# Design review: a minibinder against a bacterial endonuclease

The starting design is a helical minibinder of 94 residues that sits against a bacterial endonuclease, mainly through its first two helices.

Target sequence: MMKHGYVYILTNKKHGTLYIGVTSDLPKRIHQHREGLIDGFTKNYGLKSLVYYEAHDDITDAIQREKQMKKWRRSWKIELIESMNPLWLDLYNGLHGFPLSRE

Starting design: QKILREQRKIAKEFMKVVAEASEEAKSYFVVAKQALVQLPKGLKKYKELVEALRKKDKKLLRKHMKILEKLEKKDKINAEAYAALRDYLKKKAQ

Predicted complex (target, then binder):
Amino acid sequence: MMKHGYVYILTNKKHGTLYIGVTSDLPKRIHQHREGLIDGFTKNYGLKSLVYYEAHDDITDAIQREKQMKKWRRSWKIELIESMNPLWLDLYNGLHGFPLSRE
Amino acid sequence: QKILREQRKIAKEFMKVVAEASEEAKSYFVVAKQALVQLPKGLKKYKELVEALRKKDKKLLRKHMKILEKLEKKDKINAEAYAALRDYLKKKAQ
Repeated sequence: MMKHGYVYILTNKKHGTLYIGVTSDLPKRIHQHREGLIDGFTKNYGLKSLVYYEAHDDITDAIQREKQMKKWRRSWKIELIESMNPLWLDLYNGLHGFPLSRE
Repeated sequence: QKILREQRKIAKEFMKVVAEASEEAKSYFVVAKQALVQLPKGLKKYKELVEALRKKDKKLLRKHMKILEKLEKKDKINAEAYAALRDYLKKKAQ
């Protein structure tokens, strides 16, 4: 049984503080970060902007990729972000279209 | 690494050819084009899309509209991003 995984990168501003995480449910996890519902590093530094993500067919591959990326030099992390997203746009809205908080 | 630098160059060119779009629309376009890059021969398809936008090549723009339409049906999570880019290409192909 295959469980999809996503590696993602959060920041607070262009070329700001970077956080690398992994999840099986990217829209939900980013929503939690944006609302401050996850205690720890990202909440303390206000890391709410999703600037990069990649999908993996198997979450175990995503976990290994996350471990590799955490060891990278900062310049390599920036190059990876900019290979997808050179303007450092917040990609959250693009994952689900219009905001889910519609009434 | 060499592939990442090439992708970065193309991503910058893509942002230039859609520069007039709103920042919000551009965030949808980034999501949509990344799915295109991950298809077979995706880097070639991405270069082709950027060229089509730059030259206003209607045939190539319509080709990519069909690709995005197929992605919309296949991936419901990102479907609105694909539709946003497809609609943008439709306007440019008129």

Helix 1 runs along the target from E79 to L87, with binder R8 forming a salt bridge to target E82. Helix 2 covers a largely hydrophobic patch that includes target Y53, M84, L89 and L91, while binder I77 reaches from a loop to target P27. Below, residues belong to the binder unless identified as the target's.

All structures and binding outcomes here come from computation, and none has been measured. Each variant is made from, and compared with, the best design so far.

## 1. Positions 8 and 11

Changing R to N at position 8 and A to L at position 11 gives a large predicted loss. R8 had paired with target E82, and A11 lay against target P86. The variant cannot be placed reliably on the target, so a lost charge pair and crowding by leucine are only possible explanations.

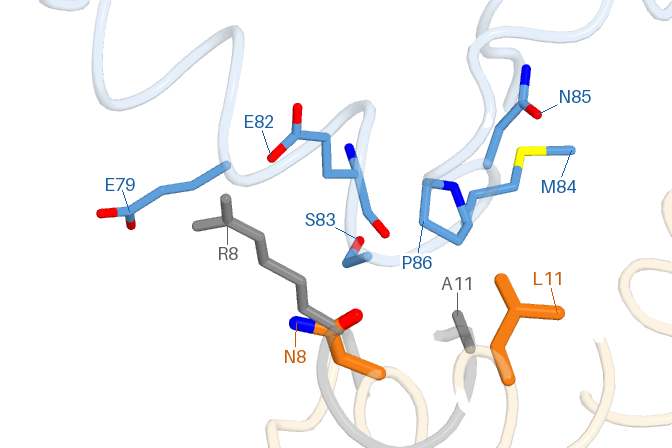
R to N at position 8 and A to L at position 11 near target E82 and P86, with old side chains gray, new ones orange and target residues blue. Dashes in these pictures mark polar contacts in a single prediction; the text follows the consensus of the predictions, so the two can differ.

## 2. Positions 5 and 8

With R to M at position 5 and R to Y at position 8, the design is predicted to bind worse. Position 5 loses a marginal contact with target E79. Y8 rests against target E82 and P86 but cannot form a salt bridge, and the added packing may not repay that loss.

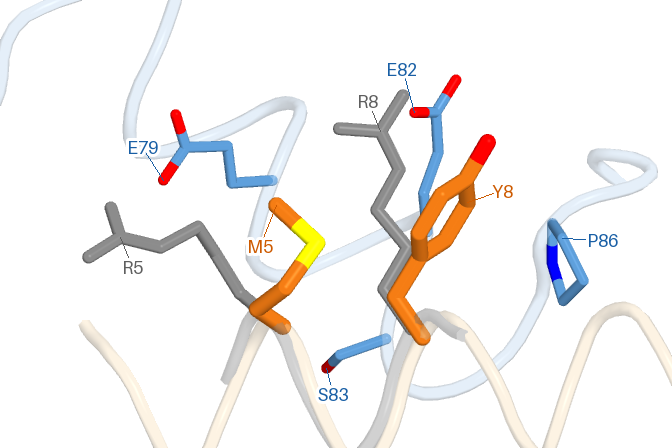
R to M at position 5 and R to Y at position 8, with target E79, E82 and P86.

## 3. Position 27

The single edit S to D at position 27 is computed to be strongly unfavorable. Serine sat against target L89, and the variant has no dependable binding geometry. A carboxylate is plausibly costly to bury beside leucine, particularly with the target's acidic D90 nearby.

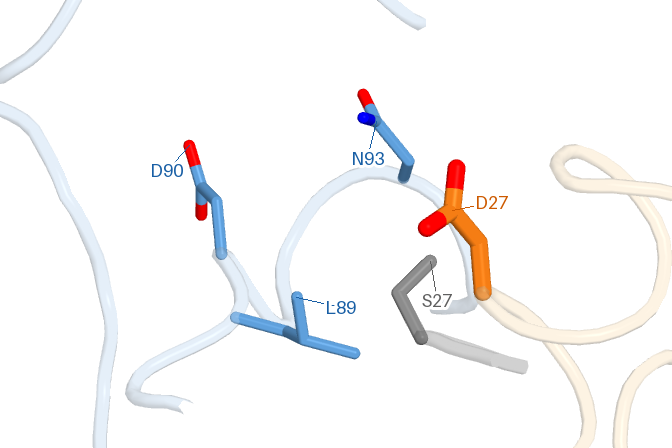
S to D at position 27, with target L89, D90 and N93.

## 4. Positions 34 and 77

Q to W at position 34 and I to Y at position 77 together bring a predicted loss. W34 keeps the contact with target M84, reaches target Y52 and hydrogen bonds to the backbone of target Y53, while Y77 still meets target P27. However, Q1 and Q7 lose their contacts with target E79 and S83, suggesting that the larger rings shift how the binder sits.

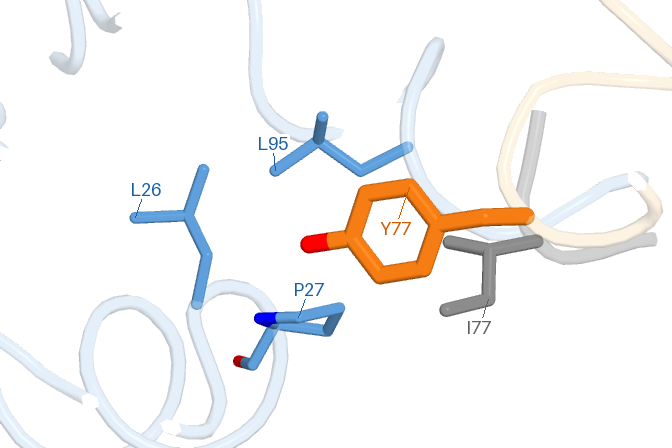
I to Y at position 77, with target L26, P27 and L95.

## 5. Positions 8 and 81

The variant with R to E at position 8 and A to N at position 81 is predicted to bind far worse. No reliable complex emerges. A81 only grazed target G94, so the likelier cause is the charge reversal, which would set E8 against the like charge of target E82.

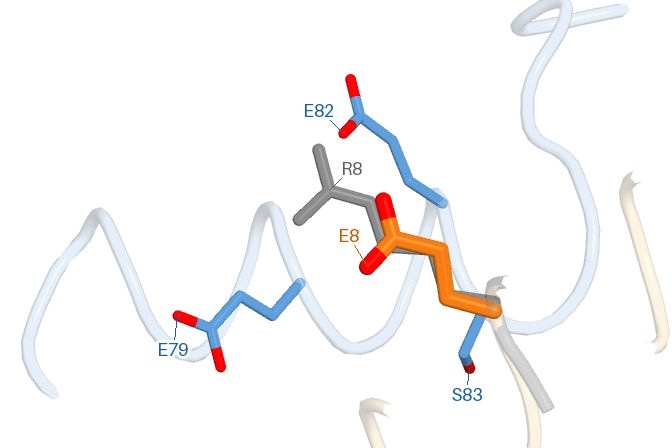
R to E at position 8, with target E79, E82 and S83.

## 6. Positions 11 and 23

Combining A to D at position 11 with E to Q at position 23 produces a large predicted loss. The original residues touched target P86 and L89, respectively, and the variant's placement is uncertain. Aspartate may be poorly tolerated near target E82, though either edit could contribute.

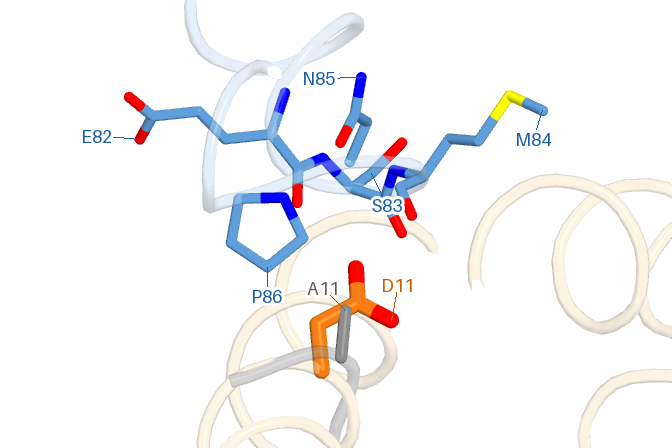
A to D at position 11, with the variant overlaid on the earlier design's pose beside target E82, S83 and P86.

## 7. Positions 11 and 78

Combining A to S at position 11 with N to V at position 78 produces a predicted gain. S11 keeps alanine's contact with target P86 and adds a hydrogen bond to the backbone of target S83, although Q1 loses its bond to target E79. V78, like the asparagine, only brushes target Y53 and L95, and now also target G94.

A small, neutral hydroxyl may fit where leucine and aspartate do not, but valine could also help beside hydrophobic residues. Both edits are carried forward.

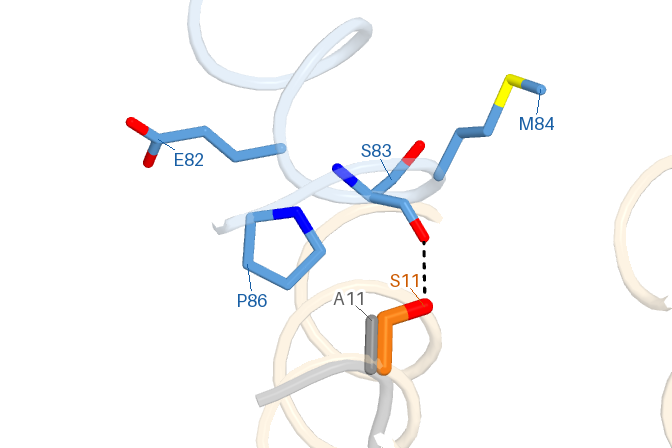
A to S at position 11, with target S83, M84 and P86.

## 8. Position 23

E to R at position 23 is computed to be highly unfavorable. Both side chains lie against target L89. Elsewhere, V30 loses target M84 while V37 gains it, and S27 and Y28 add packing. These contacts do not explain the result, though the charge reversal may matter.

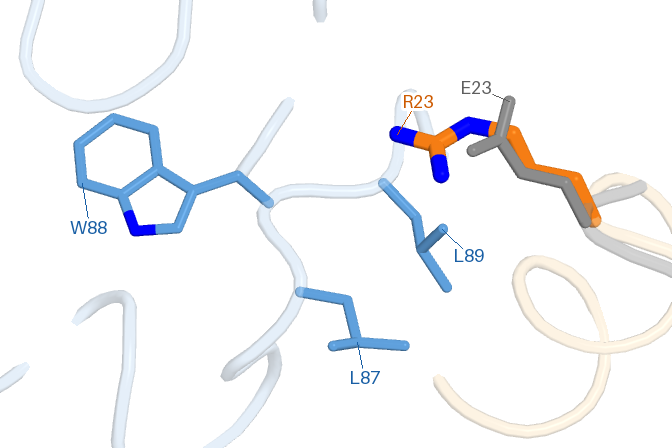
E to R at position 23, with target L87, W88 and L89.

## 9. Positions 7 and 27

Changing Q to A at position 7 and S to M at position 27 leads to a large predicted loss. A7 retains little of glutamine's contact with target S83. Position 27 trades target L89 for target L91, N93 and G94, while E23, Y28 and V30 each lose a contact. The longer side chain may push helix 2 out of place.

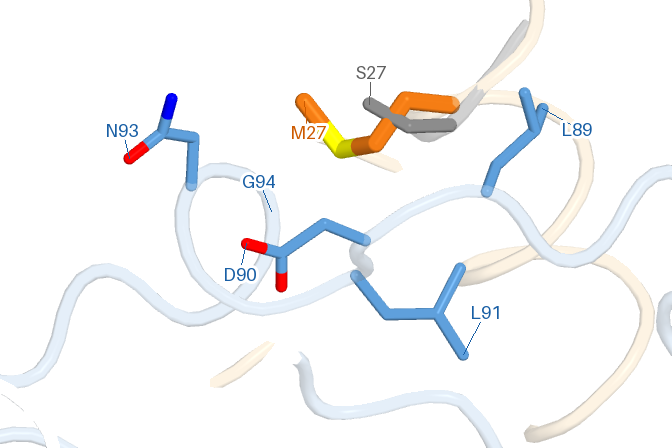
S to M at position 27, with target L89, L91, N93 and G94.

## 10. Positions 5 and 33

With R to L at position 5 and K to E at position 33, the design is predicted to bind worse. L5 loses arginine's faint contact with target E79. K33 had packed against target M84 and bonded to its backbone, whereas E33 scarcely reaches it. M15, E23 and V30 also lose packing. A negative charge may be unwelcome near the carbonyls at this end of the target's helix.

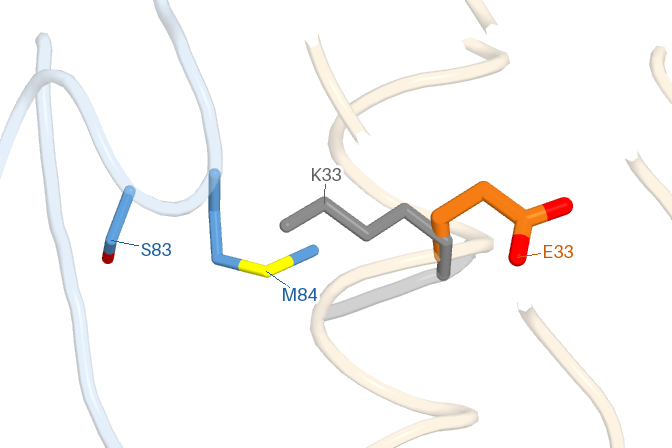
K to E at position 33, with target S83 and M84.

## 11. Positions 5 and 33

R to H at position 5 plus K to Y at position 33 is computed to be unfavorable. H5 remains at the fringe of target E79. Y33 still lies against target M84, but its hydrogen bond goes to the backbone of target S83 instead. Such similar contacts leave the cause unclear.

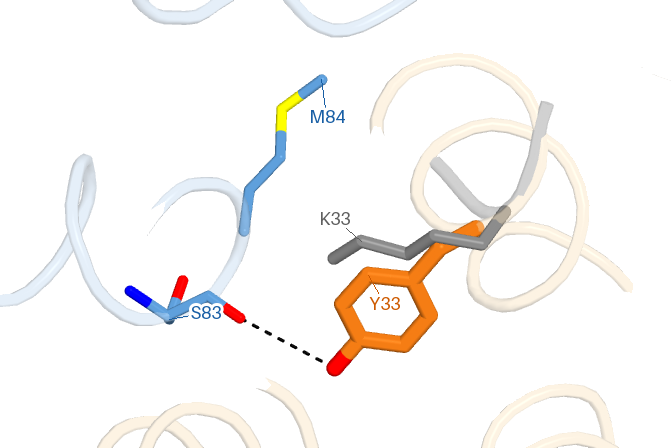
K to Y at position 33, with target S83 and M84.

## 12. Positions 7 and 33

With Q to L at position 7 and K to A at position 33, the design is predicted to bind better. L7 keeps the contact with target S83 and adds target M84, while A33 gives up lysine's hydrogen bond and most of its packing. S11 and V37 now meet target M84 as V30 leaves it, R8 gains a backbone hydrogen bond with target S83, and I77 loses target P27.

A more hydrophobic setting for the target's methionine may outweigh the losses. Both edits are carried forward, their separate effects unknown.

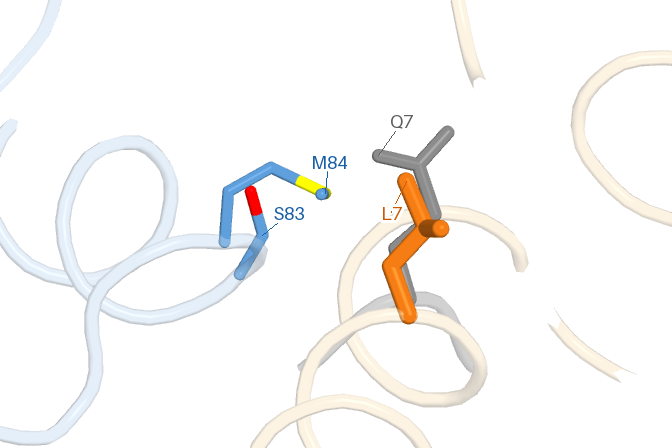
Q to L at position 7, with target S83 and M84.

## 13. Position 34

Q to Y at position 34 results in a predicted loss. In the best design so far, Q34 touches target Y53 and M84 and hydrogen bonds to the former's backbone. Tyrosine keeps only the packing, and I77 loses contact with target Y6 and H96. As with tryptophan, a bulky ring here may disturb other parts of the interface.

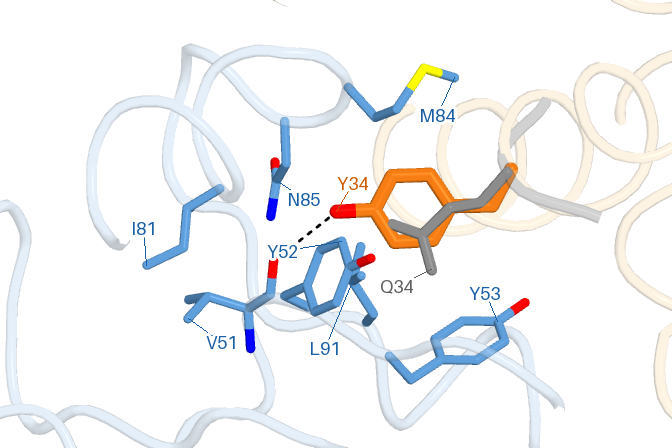
Q to Y at position 34, with target Y52, Y53, M84 and L91.

## 14. Positions 4 and 76

L to H at position 4 and K to Q at position 76 leave predicted binding about the same. L4 met target E79, L80 and S83, of which H4 keeps only L80. Position 76 shifts its glancing contact from target H96 to G97. Both sites seem tolerant, but neither edit is kept.

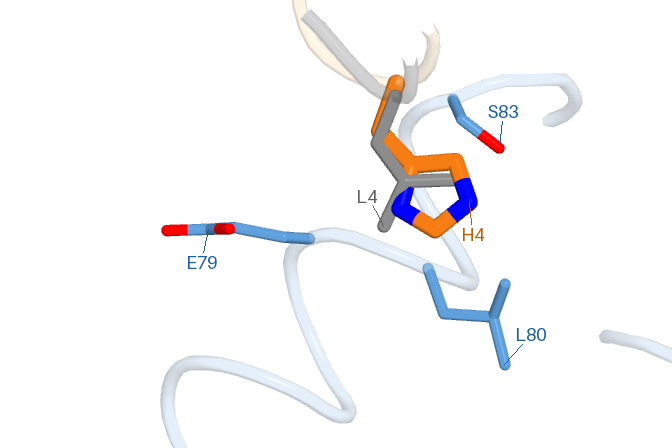
L to H at position 4, with target E79, L80 and S83.

## 15. Position 77

The single edit I to M at position 77 is computed to be favorable. Methionine preserves the packing against target Y6 and L95 and the backbone hydrogen bond with target H96, and also reaches target L26, P27 and Y53. Its flexible, unbranched chain appears to fill this hydrophobic pocket more completely. The edit is carried forward.

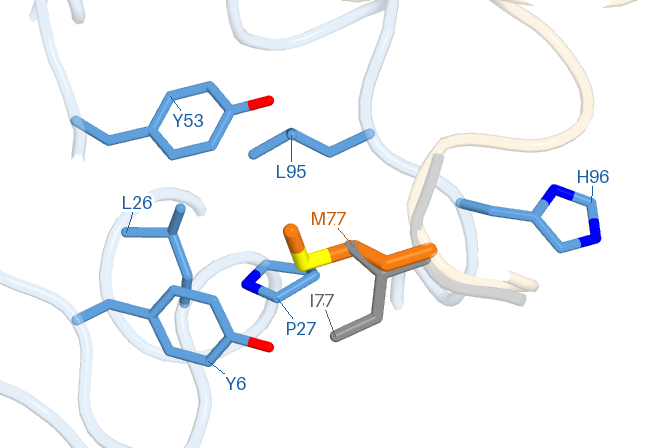
I to M at position 77, with target Y6, L26, P27, Y53 and L95.

## 16. Positions 34 and 80

Q to I at position 34 and E to G at position 80 together bring a predicted gain. I34 stays against target Y53 and M84 without glutamine's hydrogen bond, and G80 gives up glutamate's contact with target H96. E24 and A84 now reach target L100, and the backbone of V31 bonds to target Y53, though R8 loses its backbone bond to target S83.

Isoleucine may suit the hydrophobic patch without a ring's bulk, and glycine may let the target's tail approach. Both edits are kept.

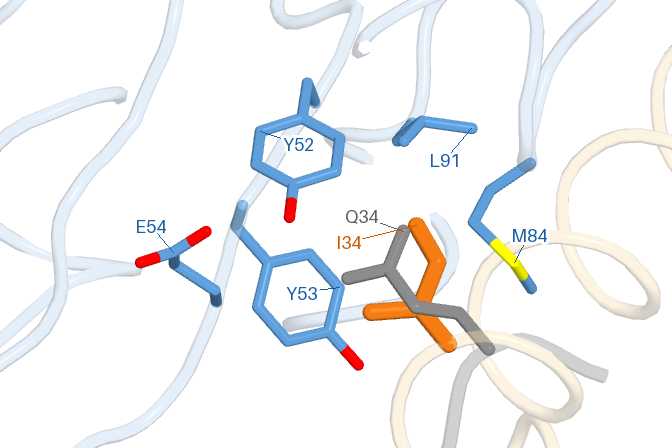
Q to I at position 34, with target Y53, M84 and L91.

## The final design

Variant 16 is the best overall and is predicted to bind far better than the start. It carries L7, S11, A33, I34, M77, V78 and G80, and its interface is modelled with confidence.

Final sequence: QKILRELRKISKEFMKVVAEASEEAKSYFVVAAIALVQLPKGLKKYKELVEALRKKDKKLLRKHMKILEKLEKKDKMVAGAYAALRDYLKKKAQ

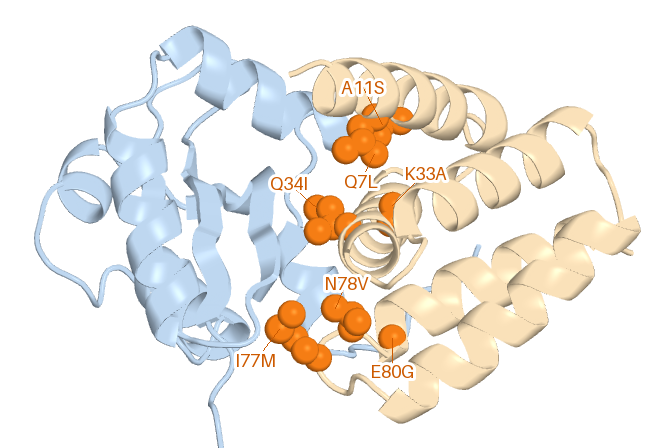
The final complex, with the target pale blue, the binder pale orange and side chains that differ from the start as orange spheres.

## What this target wants from a binder

The predictions favor hydrophobic coverage of target M84 and Y53, supplied by L7, V31, I34 and V37. They also favor flexible methionine at position 77, among target Y6, L26, P27, Y53 and L95. This is the only predicted gain traced to a single edit, since the others came in pairs, including those that put small residues at positions 33 and 80.

Along helix 1, the favored designs keep arginine at position 8 to pair with target E82, and a small hydrogen bond donor at position 11 for the backbone of target S83. Beside target L89, they keep glutamate at position 23 and a small, neutral residue at position 27.

The clearest things to avoid are arginine at position 23, aspartate at 27 and tyrosine at 34. Paired edits also argue, less directly, against replacing R8, against tryptophan at 34 or methionine at 27, and against leucine or aspartate at 11 and glutamate or tyrosine at 33. Extra contacts at one residue can come with a predicted loss, so each edit is best judged across the whole interface.